# Fitting a minibinder to the surface loops of a urea amidohydrolase

A site built mostly from loops poses a mixed chemical problem. On this urea amidohydrolase, aromatic and aliphatic side chains lie among charged groups and backbone atoms that normally hydrogen-bond with water. A binder has to cover the greasy parts without leaving the polar ones buried and unpaired.

The target sequence, possibly one domain of the protein, was: MLLTPKGYRIEMLDHHQKENLAHDLIHGFKNVSEYINGVCYETVAYVQYLLHPTKISLREMETITGKHWVEKFTTQREWTGETIPAGTALGFYRINSSGFFHFALAVGGTQIRAVNGLTLGASWAFEVNLPSVLGPRNEDGTYNYDNSKIRVYLMYL

The starting minibinder, 65 residues long, was: SDSLRDRVSPETYEFFLEVVEAADREIKREMNELMVRLFRKGRLNEEGMQALLAMFAAKIARRLA

Folding the sequences together gives this model.
């Protein structure tokens, strides 16, 4: 949803303004909660729109909610612990429920930001180190998290 | 429960947001590190968060005095 009383109207930002806002959100100079209402999915999608405005329409920003945002990220590559380019979306997949449960945005290195993600990003104000939260990677490529096995994906539009 | 909001009362969640907003970068990092430790011990819950938030609220207040 677009925030009109407290935030920018998306269609009023030019290309440079979108890039600058995305940079500030990625690096924590601004808090995404000032710009969009939503849970982990909407907040990541907002920054993805700022970075890739030709890949997400304004109607999609207005109408897609929650886990349905995952459907826009049709290319998914499993993260194996390598450094992650800033601005990359991440999806967290819980094996025992066969589904994504959290979405986050890469800050660079192995750092992320998110909202509503417990230790994987409870507030956009936190810069979270993935290895410190997830611990070692299992031989099958999973991580032990929250009494279950999960996989981490780099998520592309 | 995949969210902190689901693990604490609404009052504690609002308290969390207030403390985070007031915290500088160093305090935010310390808060996150302690939350990870509480989580690993099964203590990321109402009681653990209240204790954490009270401690950091006091630390913030002392820095502003």
């Amino acid at each position: 949803m677009l925030l009109t009383p407290k935030g920018y109207r998306i269609e009023m930002l030019d290309h440079h303004q979108k890039e600058n806002l995305a940079h500030d959100l990625i690096h924590g100079f601004k808090n995404v909660s000032e710009y969009i209402n939503g849970v982990c999915y909407e907040t990541v999608a907002y920054v993805q729109y700022l970075l890739h405005p030709t890949k997400i329409s304004l109607r999609e920003m207005e109408t897609i909610t929650g886990k349905h945002w995952v459907e826009k990220f049709t290319t998914q590559r499993e993260w194996t612990g390598e450094t992650i380019p800033a601005g990359t979306a991440l999806g967290f997949y819980r094996i025992n429920s066969s589904g994504f449960f959290h979405f986050a945005l890469a800050v660079g290195g192995t750092q992320i930001r998110a909202v509503n993600g417990l230790t994987l990003g409870a507030s956009w104000a936190f810069e979270v180190n993935l290895p410190s939260v997830l611990g070692p990677r299992n031989e099958d490529g999973t991580y032990n998290y929250d009494n279950s096995k999960i996989r981490v994906y780099l998520m592309y539009l | 429960s995949d969210s902190l909001r689901d693990r604490v009362s609404p009052e504690t969640y609002e308290f969390f947001l207030e403390v985070v907003e007031a915290a500088d970068r160093e305090i935010k990092r310390e808060m996150n590190e302690l939350m990870v430790r509480l989580f690993r011990k099964g203590r990321l819950n109402e009681e653990g968060m209240q204790a954490l938030l009270a401690m950091f609220a006091a630390k913030i207040a002392r820095r502003l005095a």

The binder met the target through an N-terminal loop and two helices. Each candidate was made from the best design up to that point, called the parent sequence, and judged against it. All structures and outcomes came from computing and comparing model interfaces, not from measurement.

## The helices along target Phe126 and Tyr145

The first candidate carried p.Phe16Leu, in the binder's first helix, where the ring had rested against target Ala122, Ser123 and Phe126. Predicted affinity fell. The model could not place the binder reliably, so there were no new contacts to read, but leucine probably covered this patch less fully than phenylalanine.

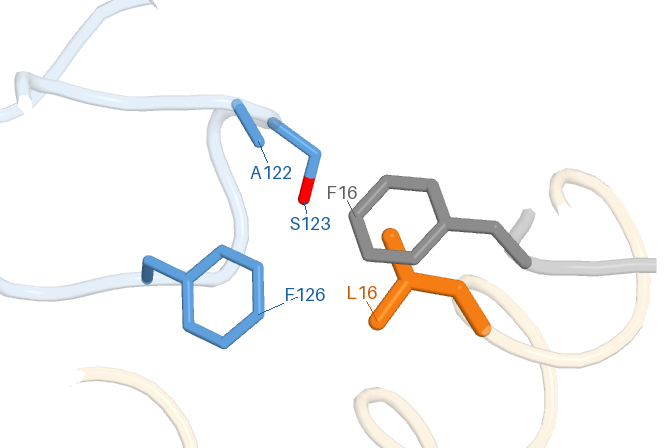
The p.Phe16Leu site, with the old side chain in gray, the new one in orange and target Ala122, Ser123 and Phe126 in blue. Only one of the repeated predictions is pictured each time, with dashes for its possible hydrogen bonds; the text follows the consensus of the predictions, so the two can differ.

In the second helix, p.Met31Leu and p.Met35Asn replaced two methionines that both touched target Phe126. This candidate came out far behind in the prediction, with no dependable binding arrangement. Flexible methionines can mould around a ring, which branched leucine or polar asparagine may have done poorly; their effects could not be separated.

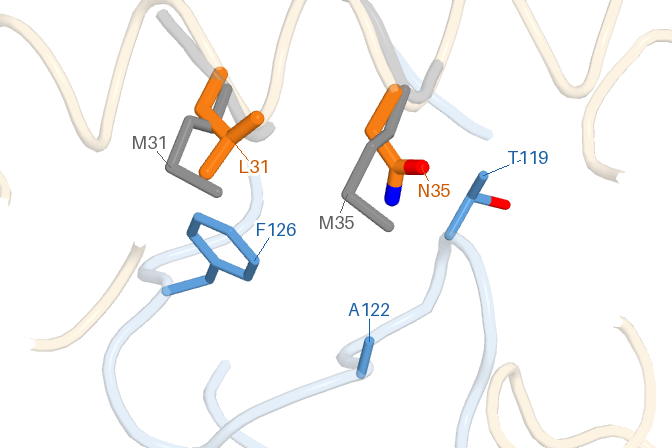
Mutations p.Met31Leu and p.Met35Asn beside target Thr119, Ala122 and Phe126.

Next, p.Phe16Lys was paired with p.Phe39Lys. Binder Phe16 had faced the Phe126 patch, while Phe39, in the second helix, had lain against target Thr119, Tyr145 and Asp146. The pair was predicted to diminish binding greatly. The complex became uncertain, plausibly because burying charged groups cost more than any attraction to Asp146 repaid.

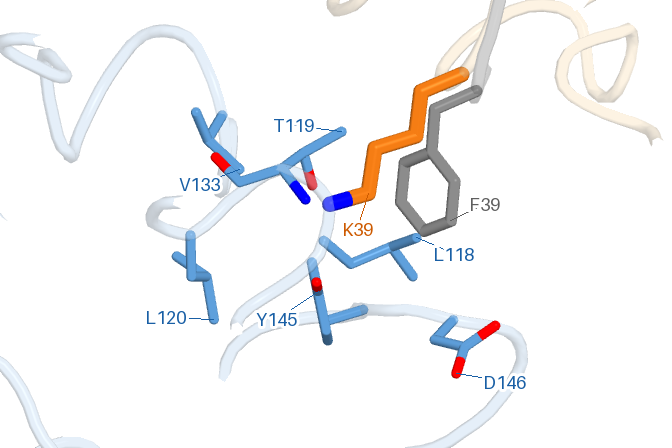
Mutation p.Phe39Lys, overlaid on the parent's pose, near target Thr119, Tyr145 and Asp146.

The same two rings were exchanged in p.Phe16Pro with p.Phe39Tyr. By the model, this candidate was much less likely to bind, and its placement was unresolved. Proline lacks the backbone hydrogen that a helix uses, and tyrosine adds a hydroxyl that needs room and a partner, so either could have been responsible.

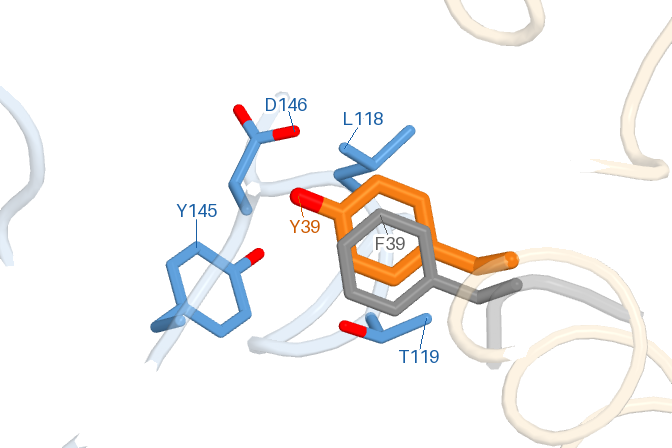
Mutation p.Phe39Tyr, superimposed on the parent's pose, with target Leu118, Thr119, Tyr145 and Asp146.

On its own, p.Phe16Ala reduced the side chain facing target Ala122, Ser123 and Phe126 to a methyl group. Predicted affinity fell steeply, and no trustworthy complex emerged. Set beside the milder loss with leucine, this suggested that nonpolar bulk mattered at position 16.

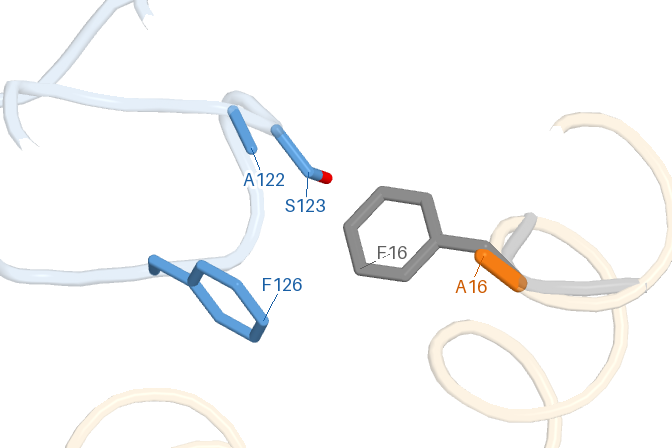
Mutation p.Phe16Ala, laid onto the parent's pose, opposite target Ala122, Ser123 and Phe126.

## The N-terminal loop and the helical contacts

Another candidate combined p.Arg7Pro with p.Phe39Trp. Binder Arg7, in the loop, had touched target Leu118 and formed a salt bridge with Asp146, which also neighboured binder Phe39. The candidate came out behind in the prediction. With its geometry uncertain, the missing charge, a stiffened loop and an oversized ring all remained possible causes.

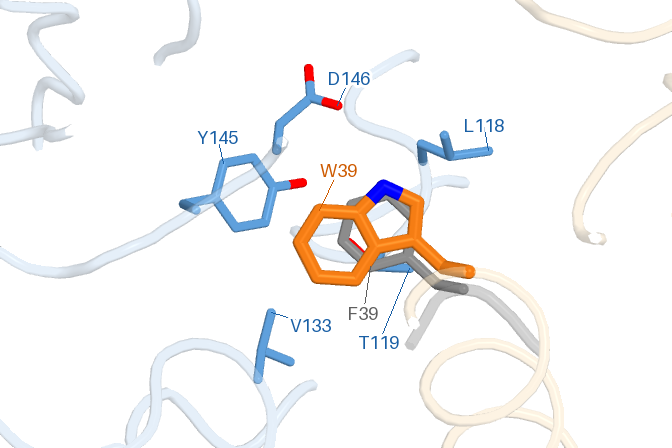
Mutation p.Phe39Trp among target Leu118, Thr119, Val133, Tyr145 and Asp146.

The mutation p.Asp2Phe removed an aspartate that had paired with target Arg94, touched Phe101 and sat near the like-charged Asp146; with it came p.Phe16Ile at the Phe126 patch. Together they were predicted to diminish binding. The model settled on no clear arrangement. Isoleucine may have shared leucine's shortcoming, so the cost of losing Asp2 stayed unknown.

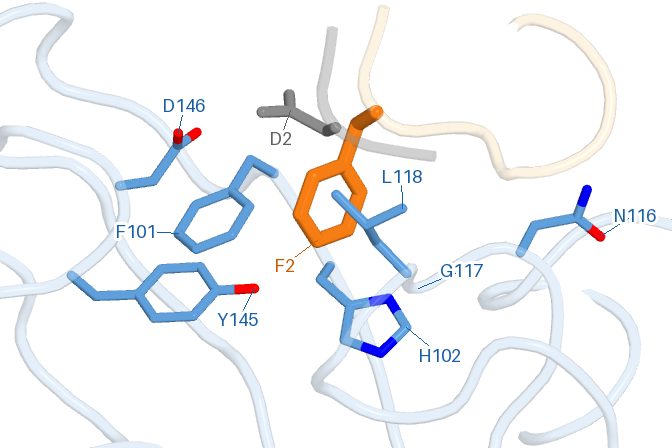
Mutation p.Asp2Phe near target Phe101, Asn116, Leu118 and Asp146.

Then came p.Ser3Arg with p.Lys28Phe. Binder Ser3 had hydrogen-bonded to the backbone of target Asn116, and Lys28, in the second helix, had leaned on target Ala125 and Phe126. Predicted affinity dropped sharply, leaving the binder's position in doubt. A long arginine might not have reproduced serine's close hydrogen bond, or the rigid new ring might have fitted badly.

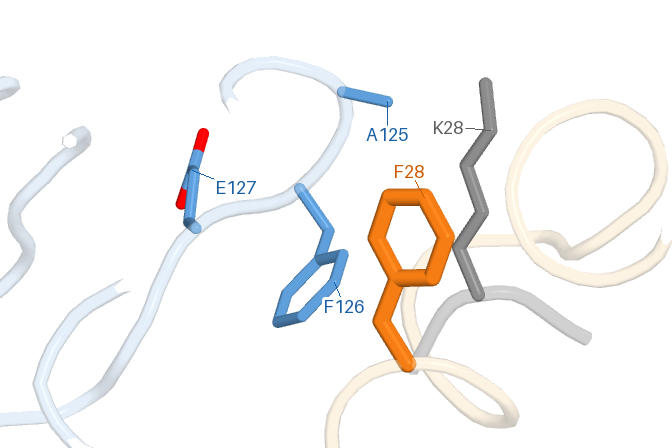
Mutation p.Lys28Phe beside target Ala125, Phe126 and Glu127.

The single mutation p.Arg7Met changed the residue that spanned target Leu118 and Asp146. The resulting binder was less likely to bind, by the model. Its contacts could not be read reliably, but methionine keeps a long nonpolar chain while giving up the charge, which pointed to the salt bridge as useful.

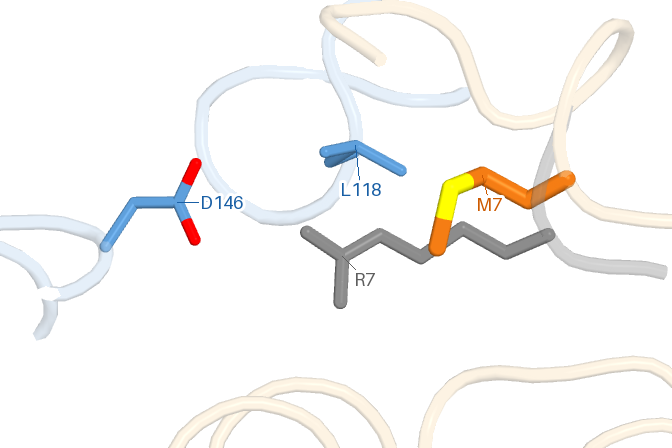
Mutation p.Arg7Met with target Leu118 and Asp146.

In the first helix, p.Val20Trp enlarged a small side chain that had touched target Phe126. This candidate finished far behind in the prediction and had no well-defined binding mode. Tryptophan probably crowded a ring that several binder residues already surrounded.

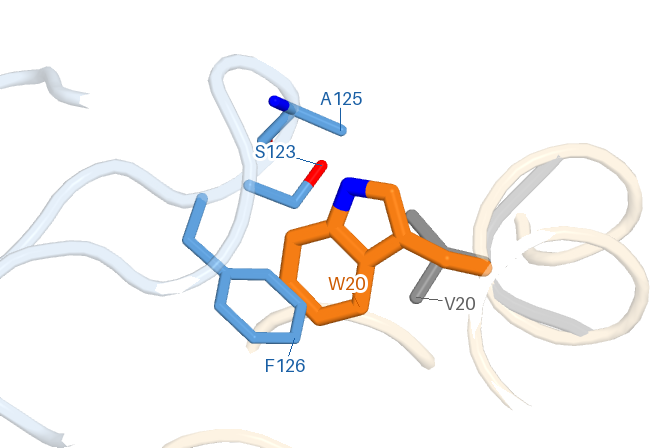
Mutation p.Val20Trp, overlaid on the parent's pose, with target Ser123, Ala125 and Phe126.

## Around target Thr119 and the edges of the interface

The next candidate joined p.Arg5Glu, at a loop position without a consistent target partner, to p.Phe39Leu, where the ring had met target Thr119, Tyr145 and Asp146. Predicted affinity rose greatly, and this became the parent sequence.

Leu39 kept the same neighbours, while Glu5 only grazed target Asn116. Binder Leu4 reached target Leu118, Asn32 gained a hydrogen bond to the backbone of target Thr119, and Arg7 came near the like-charged target Arg94. Binder Asn32 and Met35 lost their contacts with target Phe126. The smaller leucine may have let the helix settle against Thr119, although the charge reversal at position 5 could also have contributed.

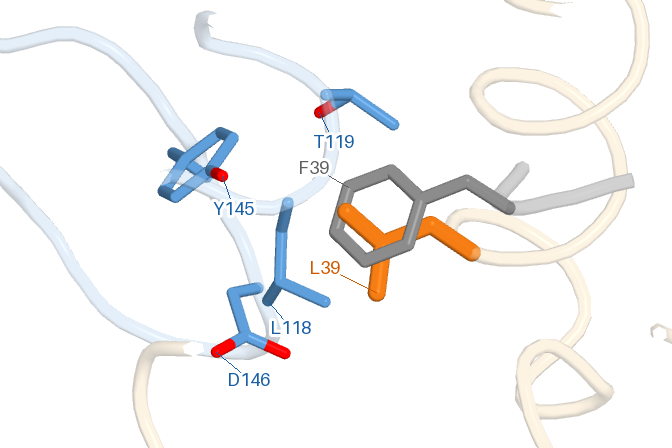
Mutation p.Phe39Leu against target Leu118, Thr119, Tyr145 and Asp146.

On that background, p.Arg43Lys altered a loop residue with no persistent contact with the target. It was predicted to boost binding and was carried forward. The lysine made no lasting contact either, so the contacts did not explain the gain.

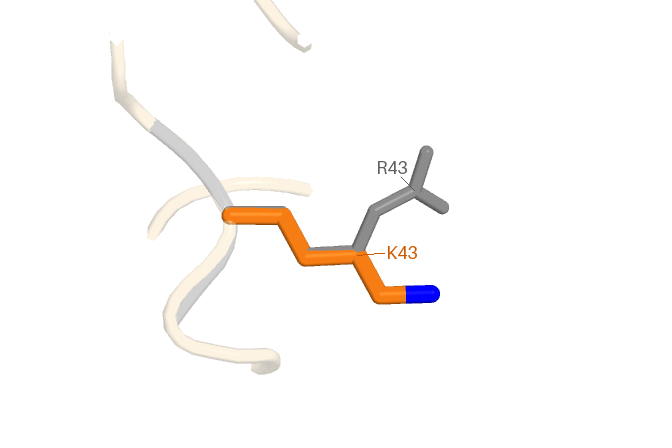
Mutation p.Arg43Lys, with no target residue near enough to draw.

Mutations p.Glu14Arg and p.Phe15Arg changed two first-helix residues, neither of which had regularly met the target. Predicted affinity was essentially unchanged, and the parent sequence was retained. The arginines also stayed off the interface, which probably explained why such different chemistry was tolerated.

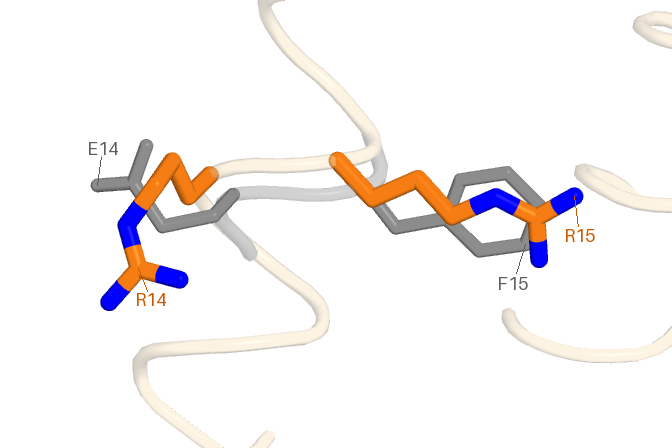
Mutations p.Glu14Arg and p.Phe15Arg, with no target residue within drawing range.

With p.Val36Lys, a charged side chain replaced a second-helix valine nestled against target Thr119 and Val133. The candidate was far less likely to bind, by the model. Lys36 kept only the Val133 contact, and binder Arg40 lost its hydrogen bonds to the backbone of target Ser132 and Val133, although binder Phe16 gained contact with target Ser123. The longer, charged chain seemed to disturb both the local packing and the hydrogen bonds one helical turn away.

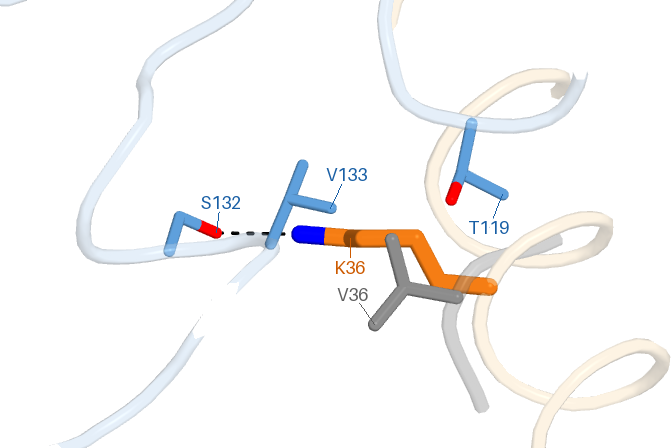
Mutation p.Val36Lys near target Thr119, Ser132 and Val133.

Next door, p.Met35Glu replaced a methionine that now only brushed target Leu118, Thr119 and Ala122. Predicted affinity plunged, and the model found no convincing placement. Even a lightly contacting residue can be shielded from water, and a carboxylate was probably costly in these uncharged surroundings.

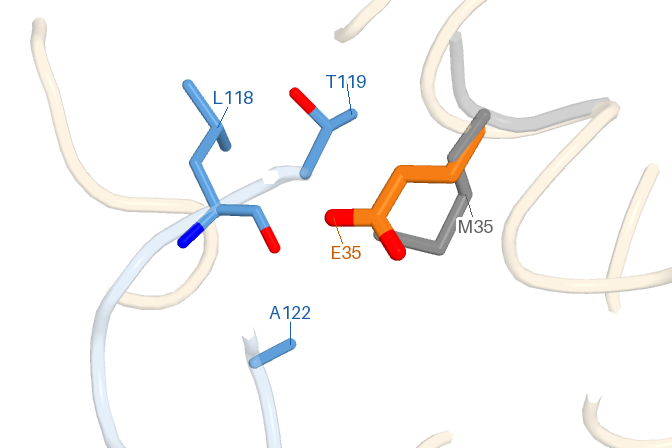
Mutation p.Met35Glu, laid onto the parent's pose, near target Leu118, Thr119 and Ala122.

The pairing of p.Asp2Ser with p.Leu39Phe removed the aspartate beside target Arg94 and Phe101 and restored the ring facing Thr119, Tyr145 and Asp146. It came out far behind in the prediction, without a reliable complex. This agreed with a preference for leucine at position 39, but the loss of the Arg94 salt bridge could also have accounted for it.

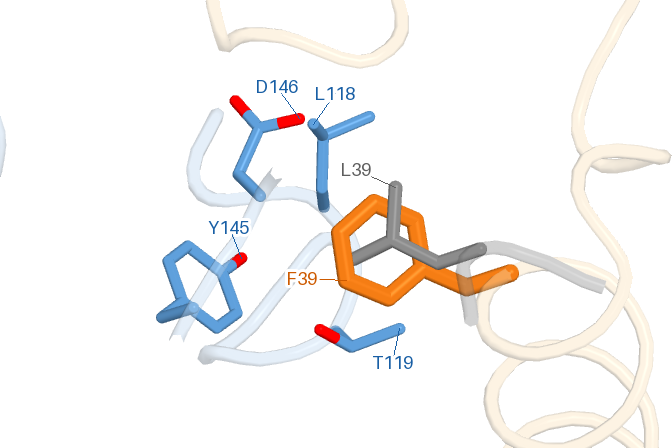
Mutation p.Leu39Phe with target Leu118, Thr119, Tyr145 and Asp146.

Another candidate carried p.Met35Ala and p.Leu39Gln, at the light contact with target Leu118, Thr119 and Ala122 and the firmer one with Thr119, Tyr145 and Asp146. These mutations were predicted to diminish binding severely.

Ala35 skimmed Thr119, while Gln39 touched Leu118 and hydrogen-bonded to Thr119 but left Tyr145 and Asp146. Binder Asp2 and Leu4 gained backbone hydrogen bonds to target Leu118 and Gly117, respectively, whereas binder Asn32 lost its bond to Thr119 and Lys28 parted from target Ala125. The new hydrogen bonds apparently did not repay the lost contacts, though neither mutation could be blamed alone.

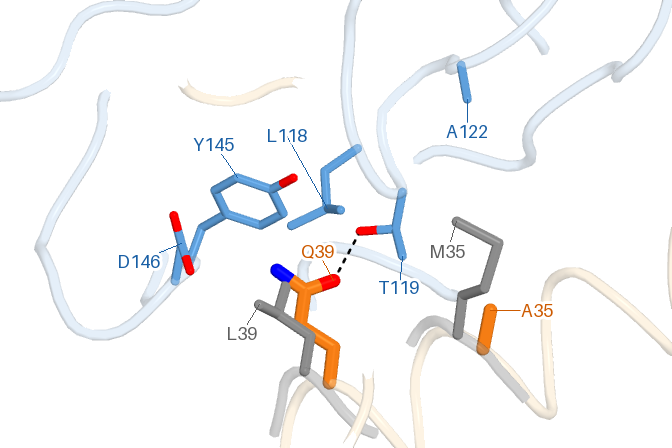
Mutations p.Met35Ala and p.Leu39Gln among target Leu118, Thr119, Ala122, Tyr145 and Asp146.

## The second helix beside target Phe126

Mutations p.Lys28Gln and p.Asn32Gln came together. The lysine had lain against target Ala125 and Phe126, and the asparagine had hydrogen-bonded to the Thr119 backbone. This candidate came out ahead in the prediction and became the parent sequence.

Gln28 retained only Phe126, while Gln32 kept the hydrogen bond and also reached target Phe126 and Val128. Binder Leu4, Phe16 and Met31 gained contacts with target Ala122, Ser123 and Phe126, respectively. An extra methylene at position 32 plausibly allowed bonding and packing at once, although position 28 may have shared the credit.

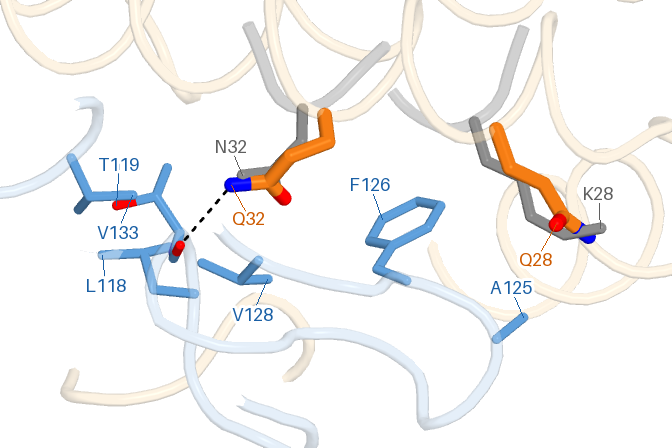
Mutations p.Lys28Gln and p.Asn32Gln beside target Thr119, Ala125, Phe126 and Val128.

The combination of p.Arg7Met and p.Met35Val changed the arginine at target Leu118 and Asp146 and a methionine that again touched target Phe126. Predicted affinity fell a long way, and the binder could not be positioned with confidence. Losing the salt bridge probably hurt as before, and valine, shorter and less suited to helices, may have added to the loss.

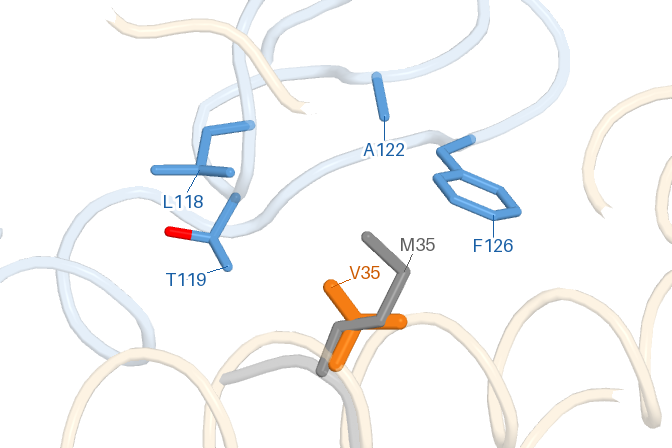
Mutation p.Met35Val, superimposed on the parent's pose, with target Leu118, Thr119, Ala122 and Phe126.

## The whole interface

The best design overall carried p.Arg5Glu, p.Lys28Gln, p.Asn32Gln, p.Phe39Leu and p.Arg43Lys. It came out far ahead of the start in the prediction, with a confidently modelled interface.

Its sequence was: SDSLEDRVSPETYEFFLEVVEAADREIQREMQELMVRLLRKGKLNEEGMQALLAMFAAKIARRLA

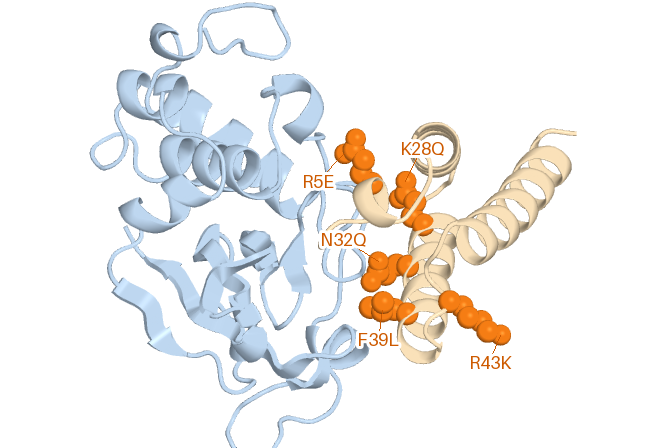
The final complex, with the target in pale blue, the binder in pale orange and side chains that differ from the start as orange spheres.

The predictions favored a largely nonpolar cradle for target Phe126, built from an aromatic Phe16, a compact Val20 and flexible methionines at binder positions 31 and 35. Glutamines at 28 and 32 were favored as a pair, with Gln32 also bonding to the backbone of target Thr119. Further along the helix, modest aliphatic side chains suited the site: Val36 against target Thr119 and Val133, and Leu39, introduced together with Glu5, against target Leu118, Thr119, Tyr145 and Asp146. Polar links completed the interface, from binder Asp2 to target Arg94, from Arg7 to target Asp146 and from Arg40 to the backbone of target Ser132.

The predictions disfavored shrinking position 16, putting a bulky ring at 20, placing glutamate at 35 or lysine at 36, and removing the charge at 7. Every candidate that introduced a polar or aromatic residue at 39 also fell behind, though always alongside another mutation. Overall, the model preferred snug nonpolar packing, with hydrogen bonds that added to that packing instead of replacing it.